The target was a putative lipoprotein from Leptonema, possibly a single domain of it.

Target sequence: MARILVLAILTLLFTACHDPVEQKCLKICDKVVQCAASDQGAELQTRVRISCMDGCTIHQADILECYNENMECETLGKCMFNAIMSQY

Starting nanobody binder, numbered sequentially rather than by an antibody scheme: QVQLVESGGGSVQAGGSLRLSCAASGNISSFFLMGWFRQGPGKEREGVASIVINFKVTYYTDSVKGRFTISQDNAKNTIYLQMNSLKPEDTAMYFCAGALVLTGPVFLPETYEYWGRGTQVTVSS

Predicted structure:
Amino acid sequence: MARILVLAILTLLFTACHDPVEQKCLKICDKVVQCAASDQGAELQTRVRISCMDGCTIHQADILECYNENMECETLGKCMFNAIMSQY
Amino acid sequence: QVQLVESGGGSVQAGGSLRLSCAASGNISSFFLMGWFRQGPGKEREGVASIVINFKVTYYTDSVKGRFTISQDNAKNTIYLQMNSLKPEDTAMYFCAGALVLTGPVFLPETYEYWGRGTQVTVSS
């Protein structure tokens, strides 16, 4: 009981404080939401962000090879979906 | 709920062209992904072309690449399928489909939540 709880707490603290993959994907996915759903309500924006985070965390290495924070939406789309589509 | 309505189907001789339209009753910018599927007699529904709406990234099956073009017109809440150099094997019921988020392969029907009723395309020899 105590060992399992300690491991769960350590995992949560590590993930919340020092997850550079998650932090980079959060920034990338904020831009994806701007391109795909900026004029939509909060519920759809949240669904787009969650879907983006799932794809980004799995494929981050491939996405980072092409990603640039100044990308236009079309170029960002090619970068993201070439990487994510290799999974499908 | 958004409804999708296809139009532009019909009969044409081989080598001819048709343009299919898919009008959405709501804002197509709500869709992350839209696409065209087709189903011939006694065959399974297969993907034809897809577009990632706000990124304008397009995908085509090999059998239509270079002959078909998917496009969007946000002002008319419509996507199009321009079909050139039509062949008898393109004969099928064509369906428009839409998905609010990307959850699977673009040519897998289960990826799409919204479907039109279809428009028939018949290509005679």
């Amino acid at each position: 009981m105590a060992r399992i709880l300690v491991l769960a707490i350590l995992t949560l603290l590590f993930t919340a404080c020092h997850d550079p993959v998650e932090q980079k994907c959060l920034k990338i996915c904020d831009k994806v939401v701007q391109c795909a759903a900026s004029d939509q309500g909060a519920e759809l924006q949240t669904r787009v962000r969650i879907s983006c985070m799932d794809g980004c965390t799995i494929h981050q290495a491939d996405i980072l090879e092409c990603y640039n924070e100044n990308m236009e939406c079309e170029t960002l789309g090619k970068c993201m979906f070439n990487a994510i589509m290799s999974q499908y | 709920q958004v409804q999708l309505v296809e139009s532009g189907g019909g009969s044409v001789q081989a080598g001819g062209s048709l343009r299919l339209s898919c009008a959405a009753s709501g804002n197509i910018s709500s869709f992350f992904l839209m696409g065209w599927f087709r189903q011939g007699p006694g065959k399974e529904r297969e993907g034809v072309a897809s577009i990632v709406i706000n990124f304008k990234v397009t995908y085509y099956t090999d059998s239509v690449k270079g002959r078909f073009t998917i496009s969007q017109d946000n002002a008319k809440n419509t996507i199009y399928l321009q079909m050139n150099s039509l062949k008898p094997e393109d004969t099928a019921m064509y369906f428009c489909a839409g998905a609010l988020v990307l959850t699977g392969p673009v040519f897998l029907p289960e990826t799409y939540e919204y479907w039109g009723r279809g428009t028939q395309v018949t290509v005679s020899s």

Every structure and binding outcome below was computed rather than measured.

## Variant 1

The predicted outcome of F32L, Y59N and L102N was a loss of binding relative to the starting design, which remained the reference. The variant could not be placed reliably on the target. Binder Phe32 had rested against target Ala36 and Phe81, Tyr59 against target Met85, and Leu102 against target Phe81 and Met85. Smaller or more polar side chains probably covered this hydrophobic surface less well.

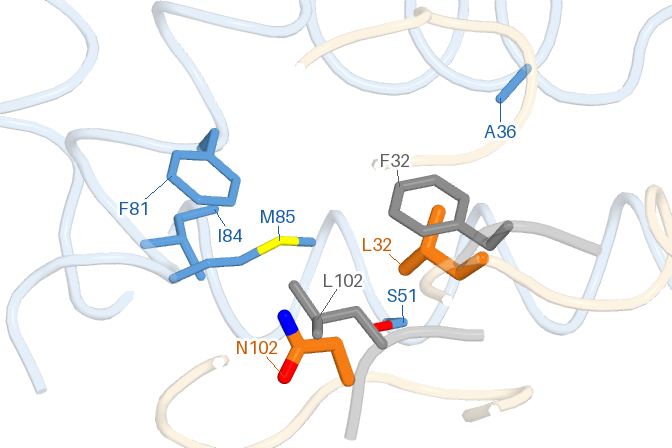
L102N and F32L near target Ala36, Ser51, Phe81, Ile84 and Met85, with old side chains gray, new ones orange and target residues blue. Here and below, any dashes link polar atoms that lie close in one sampled model; the discussion ignores those that don't recur across predictions.

## Variant 2

The S30M, F55S and L102W variant was predicted to bind much worse, and was discarded. Its position was uncertain. Binder Phe55 in CDR2 had lain among target Val32, Cys35, Ala36, Cys73, Leu76, Gly77 and Phe81, a pocket that serine would leave largely empty. Methionine also could not reproduce the hydrogen bond from binder Ser30 to target Gln40.

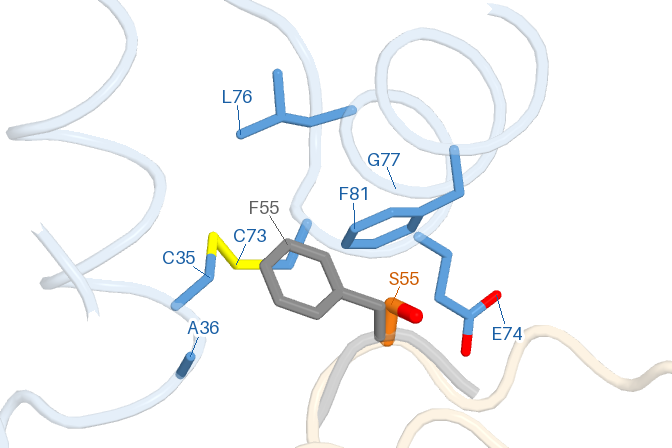
F55S laid onto the earlier pose, near target Cys35, Ala36, Leu76, Gly77 and Phe81.

## Variant 3

The computed call for S30Q, Y59I and G104I was a loss, and the reference stood. No dependable complex emerged. The edits altered the binder's contacts with target Gln40 and Met85, and added bulk at CDR3 Gly104, which had only grazed target Tyr88. Isoleucine may have restricted a loop that glycine left flexible.

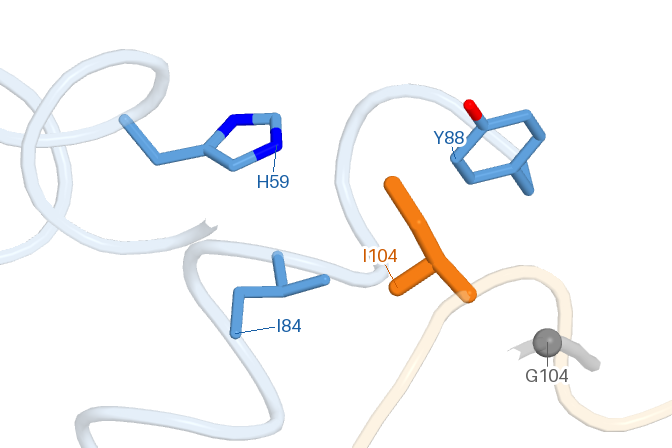
G104I near target His59, Ile84 and Tyr88.

## Variant 4

With F55Y, K56H and L102V, the binder was expected to engage the target far less readily, and the edits were dropped. The pose was unresolved. Tyrosine kept the ring at binder position 55 but added a hydroxyl, which a mostly nonpolar pocket may not accommodate. Valine shortened the reach of binder residue 102 toward target Phe81 and Met85, while binder Lys56 had only brushed target Glu74.

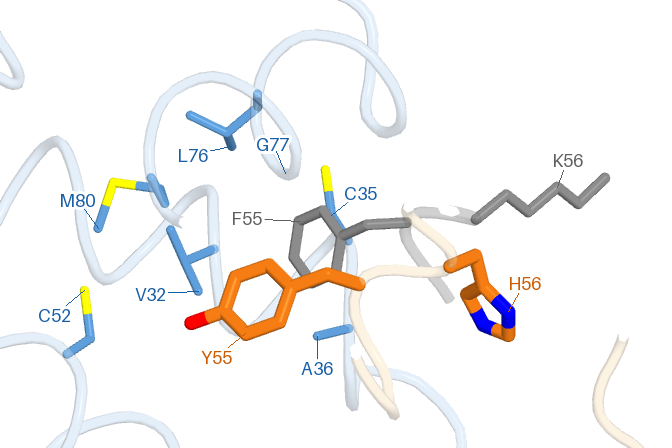
F55Y and K56H near target Val32, Cys35, Ala36, Leu76, Gly77 and Met80.

## Variant 5

Introducing F32H, F55L and L100Q gave looser predicted binding, so the reference was retained. The model found no convincing placement. Both binder phenylalanines that had met target Ala36 and Phe81 were replaced, as was Leu100, which had lain along target Arg47. Reduced nonpolar contact was a plausible cause, though no single edit could be blamed.

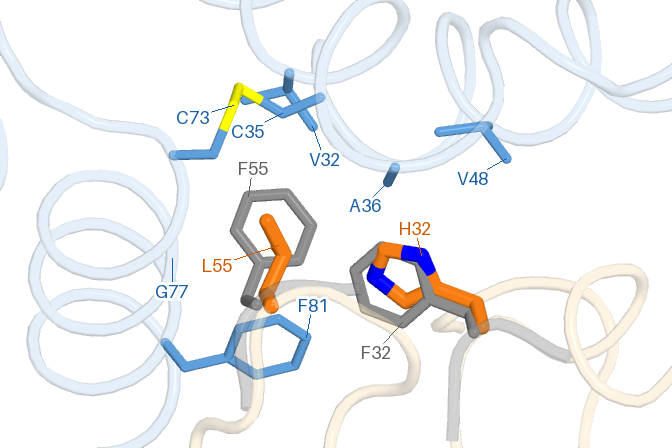
F55L and F32H near target Val32, Cys35, Ala36, Val48, Gly77 and Phe81.

## Variant 6

For L33V, V52L and T103S, predicted binding improved greatly, and this variant became the reference. Binder Leu52 in CDR2 met target Phe81, as valine had. Binder residue 33 still had no stable target contact, and residue 103 traded a marginal contact with target Tyr88 for one with Ser51. The gains lay elsewhere: binder Phe32 now reached target Val32 and Val48, and binder Val57 reached target Glu74. The edits may have reseated the loops, but their own contacts did not explain so large a gain.

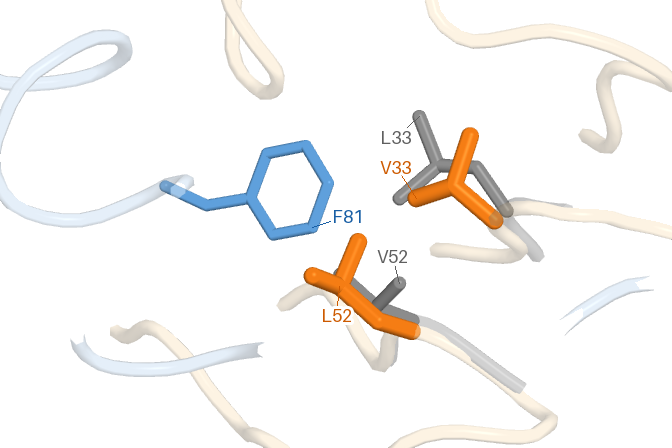
V52L and L33V, shown with target Phe81.

## Variant 7

The modelled outcome of N54V, Y59M and L100I was a large loss of binding, and none was kept. No reliable pose was obtained. In the reference, binder Asn54 hydrogen-bonded to the backbone of target Ala36, and binder Tyr59 to target Asn82. The nonpolar replacements probably forfeited both bonds. Binder Leu100 had been only loosely engaged.

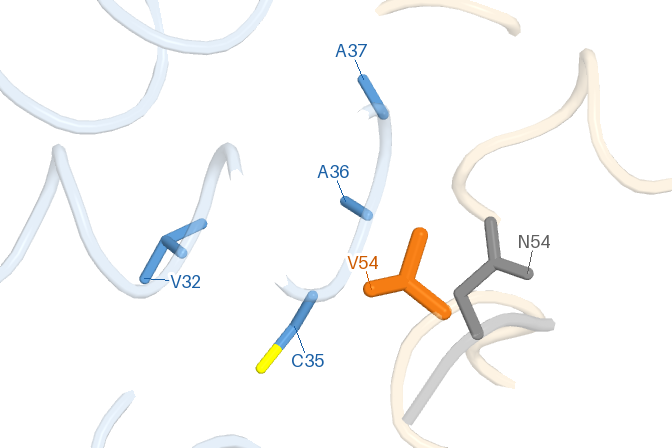
N54V laid onto the earlier pose, near target Val32, Cys35, Ala36 and Ala37.

## Variant 8

The N54K, G104S and V106I variant was predicted to bind about equally well, and did not replace the reference. Binder Lys54 stayed against target Ala36 and exchanged the backbone hydrogen bond for a salt bridge with target Asp39. Binder Ile106 met target Met85 as valine had, and Ser104 made no lasting contact. Binder Phe32 lost target Val32 and binder Val57 lost target Glu74, so gains and losses may have cancelled.

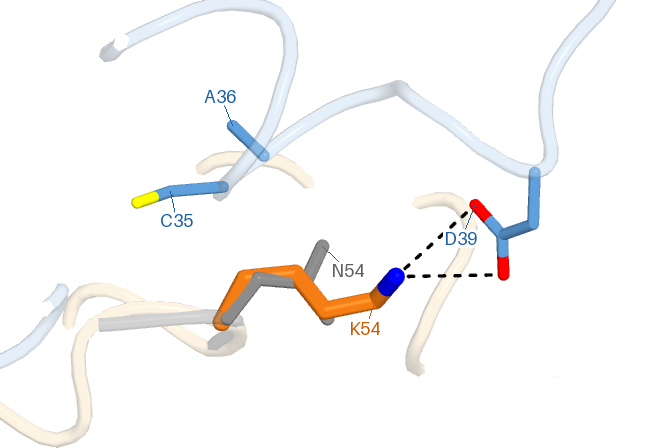
N54K near target Cys35, Ala36 and Asp39.

## Variant 9

The predicted call for F55N, S103T and V106I was a large loss, leaving the reference in place. The binding geometry was uncertain. Binder Ile106 had been tolerated in variant 8, and Thr103 in the starting design. That made F55N the likeliest cause, since it put a small polar amide where a ring had filled the target's hydrophobic pocket.

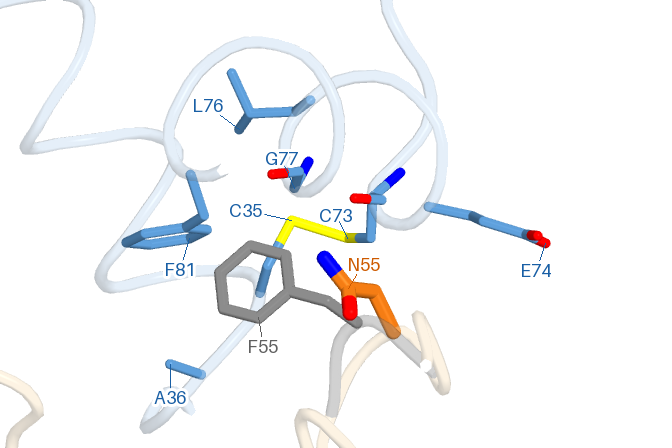
F55N laid onto the earlier pose, near target Cys35, Ala36, Cys73, Gly77 and Phe81.

## Variant 10

With V33A, L52H and N54K, the binder was expected to engage the target much less readily, and the variant was set aside. It had no credible pose. Because binder Lys54 had already been tolerated, suspicion fell on the other edits. Histidine brought polarity to the contact with target Phe81, and alanine at binder position 33 may have weakened the loop's internal support.

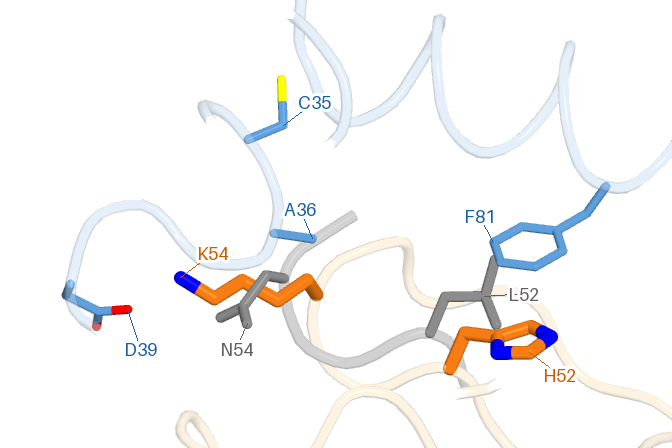
N54K and L52H near target Cys35, Ala36, Asp39 and Phe81.

## Variant 11

Introducing S30N, F32E and L100Y gave far looser predicted binding, and the reference was unchanged. The complex was poorly defined. Binder Phe32 in CDR1 had sat among target Val32, Ala36, Val48 and Phe81, where burying a carboxylate would be costly. The other edits enlarged the binder's side chains beside target Gln40 and Arg47, with unknown effect.

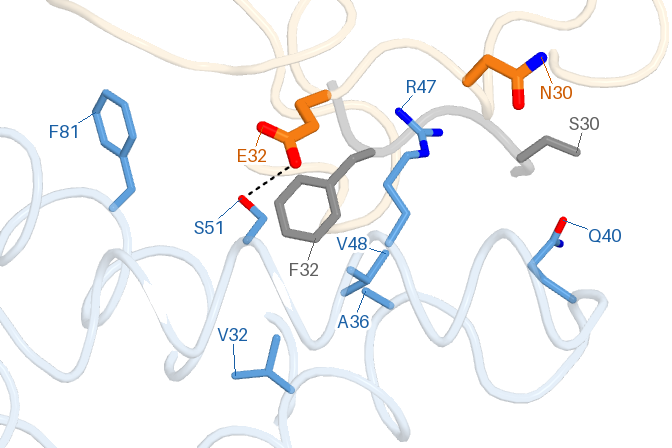
F32E and S30N near target Val32, Ala36, Gln40, Val48 and Phe81.

## Variant 12

For L52N, Y59K and E113T, predicted binding deteriorated sharply, and the edits were abandoned. No pose could be trusted. The binder gave up the leucine against target Phe81, the tyrosine bonded to target Asn82, and the CDR3 glutamate paired with target Arg47. Any of these could have contributed, and neutral threonine could not replace that salt bridge.

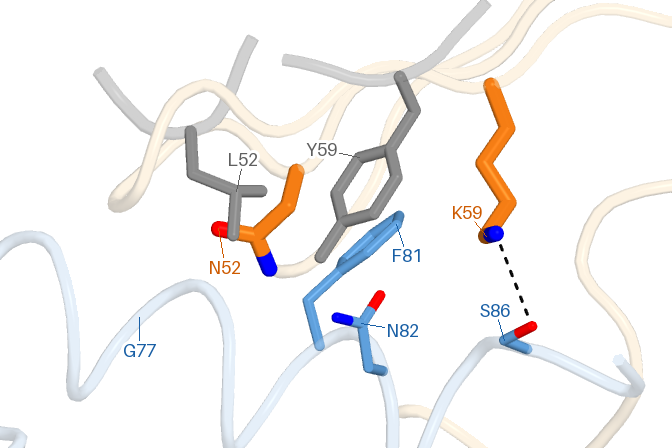
Y59K and L52N near target Gly77, Phe81, Asn82 and Ser86.

## Variant 13

The predicted outcome of N54K, F107D and T111S was a gain in binding, and all were carried into a new reference. Binder Lys54 again paired with target Asp39 in place of the hydrogen bond to target Ala36. Binder residues 107 and 111 had no stable target contact before or after. Target Phe81 shifted from binder Phe32 and Phe55 to Val57 and Val106, and Val57 lost target Glu74. Since N54K had brought no net gain in variant 8, the CDR3 edits may have helped indirectly.

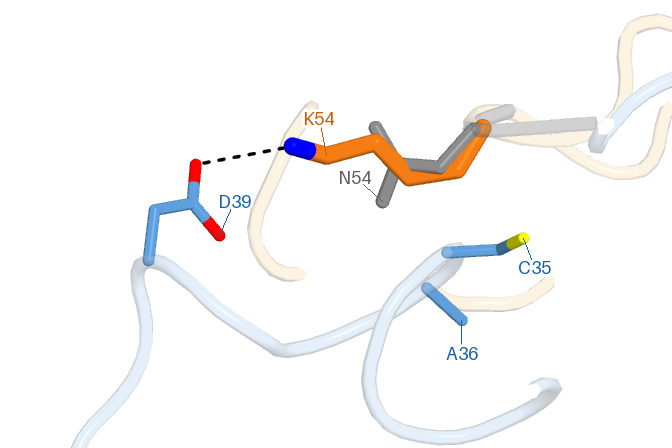
N54K beside target Cys35, Ala36 and Asp39.

## Variant 14

The F32Y, K54L and V101Q variant was predicted to bind much worse, and was not retained. Its placement was unreliable. Leucine removed the binder's charge opposite target Asp39. The other edits added polar groups where binder Phe32 and Val101 had both met target Val48, probably a poor match for that nonpolar side chain.

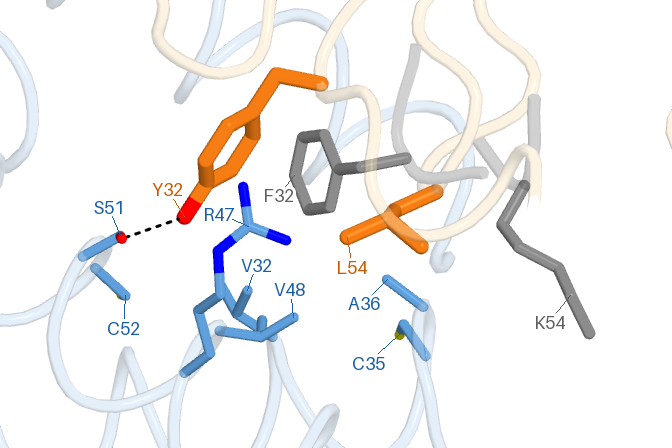
F32Y and K54L near target Val32, Cys35, Ala36, Arg47 and Val48.

## Variant 15

The computed call for S29R, S30A and V57T was a gain, and this variant became the reference. Binder Arg29 in CDR1 turned a glancing contact into another salt bridge with target Asp39. Binder Thr57, similar in shape to valine, stayed against target Gly77, Lys78 and Phe81 while adding a hydrogen bond to the Lys78 backbone. Binder Ala30 gave up the bond to target Gln40. Binder Phe32 and Phe55 also reached target Met80, and Leu100 settled against target Leu44. The new polar and nonpolar contacts plausibly outweighed the lost bond.

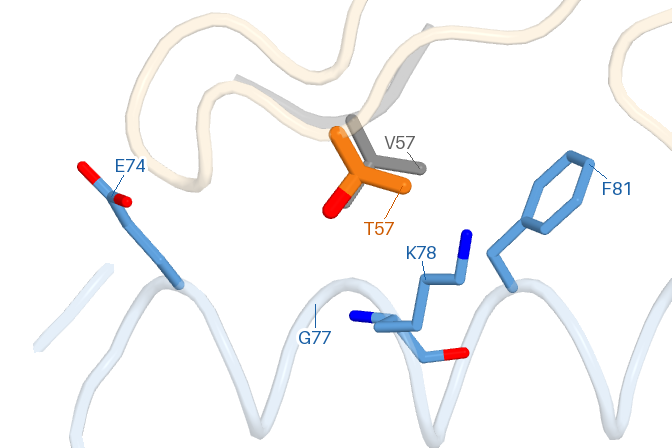
V57T near target Glu74, Gly77, Lys78 and Phe81.

## Variant 16

With R29N, K54R and V106Y, the binder was expected to engage the target less readily, so the reference held. Binder Asn29 lost the salt bridge with target Asp39. Binder Arg54 kept its own bridge but lacked the hydrogen bond to the target Ala36 backbone that Lys54 made in the reference. Binder Tyr106 met target Phe81 and Met85, as valine had. Binder Thr57 moved its bond from target Lys78 to Glu74, Leu100 left target Leu44, and Leu52 gained target Phe81. Weaker anchoring around Asp39 may explain the decline.

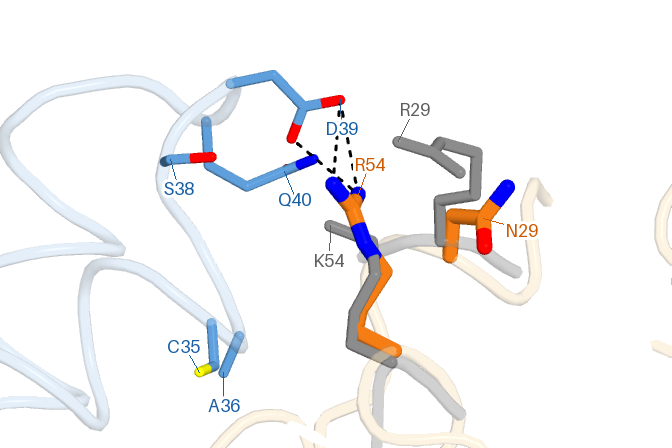
K54R and R29N near target Ala36, Ser38, Asp39 and Gln40.

## Variant 17

Introducing A30S, T57V and D107T gave much looser predicted binding, and the edits were rejected. Binder Ser30 restored the bond to target Gln40, but Val57 lost the one to the target Lys78 backbone. Binder Asp107 had come to rest against target Met85, whereas threonine only skimmed target Tyr88. Binder Phe32 and Phe55 both lost target Met80, and Phe32 also lost target Val32. New contacts from binder Leu52 to target Phe81 and binder Phe55 to target Cys73 apparently did not compensate.

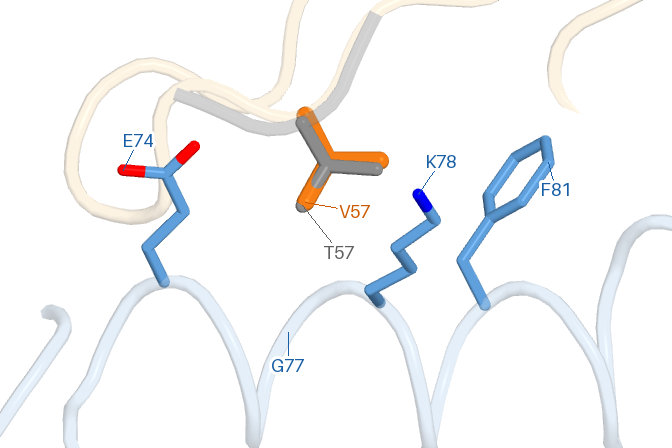
T57V near target Glu74, Gly77, Lys78 and Phe81.

## Variant 18

For R29S, F32R and F55P, predicted binding deteriorated greatly, and the reference was kept. No clear pose remained. Serine removed a binder charge facing target Asp39, while arginine placed one among target Val32, Ala36, Val48 and Met80. Proline was unlikely to fill the space left by binder Phe55 and may also have distorted CDR2.

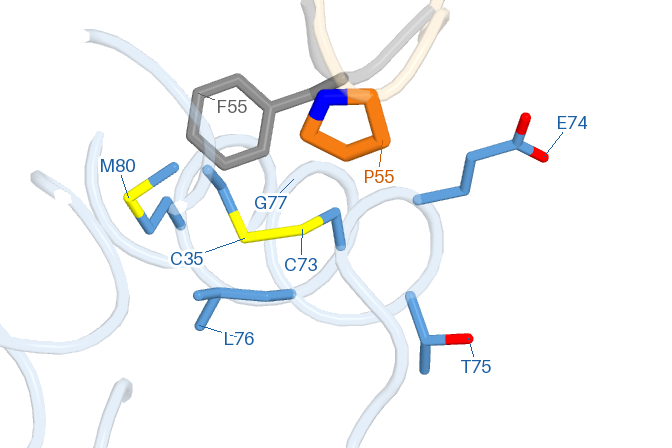
F55P laid onto the earlier pose, near target Cys35, Leu76, Gly77 and Met80.

## Variant 19

The modelled outcome of A30T, F55L and L100M was a large loss of binding, and the variant was discarded. It could not be positioned with confidence. Binder Ala30 had been peripheral, and Leu100 had lain against target Leu44 and Arg47. As in variant 5, leucine replaced the flat ring of binder Phe55, suggesting that hydrophobicity alone may not satisfy this pocket.

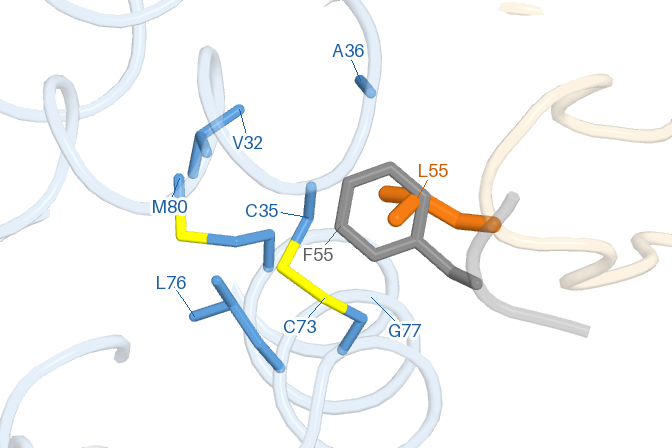
F55L near target Val32, Cys35, Ala36, Leu76, Gly77 and Met80.

## Overall result

Variant 15 was the best design, with a confidently modelled interface and far better predicted binding than the start. It carried S29R, S30A, L33V, V52L, N54K, V57T, T103S, F107D and T111S.

Final sequence: QVQLVESGGGSVQAGGSLRLSCAASGNIRAFFVMGWFRQGPGKEREGVASILIKFKTTYYTDSVKGRFTISQDNAKNTIYLQMNSLKPEDTAMYFCAGALVLSGPVDLPESYEYWGRGTQVTVSS

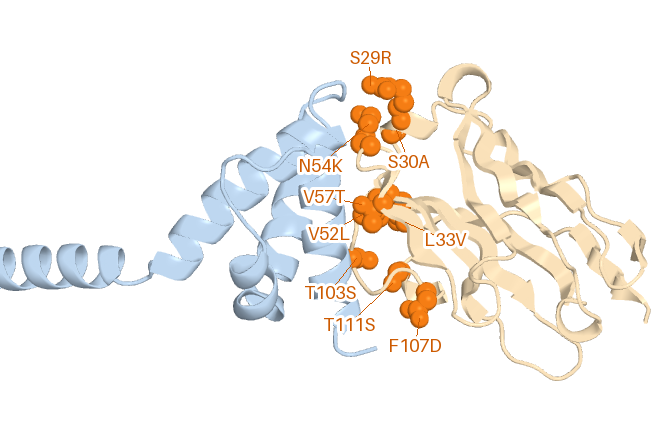
The final complex, with the target pale blue, the binder pale orange and side chains that differ from the start as orange spheres.

Because edits always came in groups, the preferences at individual positions were inferences. The predictions favored a hydrophobic center over the target's helices, with phenylalanine at binder position 55 against target Cys35, Ala36, Leu76, Gly77 and Met80, and at binder position 32 against target Val32, Ala36, Val48 and Met80. Around these, binder Tyr59 and Val106 covered target Phe81 and Met85. Aliphatic side chains at binder positions 100 to 102 lay along target Leu44, Arg47, Val48, Ser51 and Ile84, with the backbone of binder Leu102 bonded to Ser51.

At the rim, the predictions favored complementary charges: binder Arg29 and Lys54 opposite target Asp39, binder Lys56 opposite target Glu74, and binder Glu113 opposite target Arg47. They also favored a small hydroxyl-bearing residue at binder position 57, able to reach the target backbone, while the bond to target Gln40 appeared dispensable.

The predictions argued against replacing binder Phe32, Phe55, Tyr59, Leu100 or Leu102, since every variant that did so fared worse, even with similar side chains. They also disfavored polar residues at binder position 52, nonpolar residues at position 54, and charges buried in the hydrophobic center.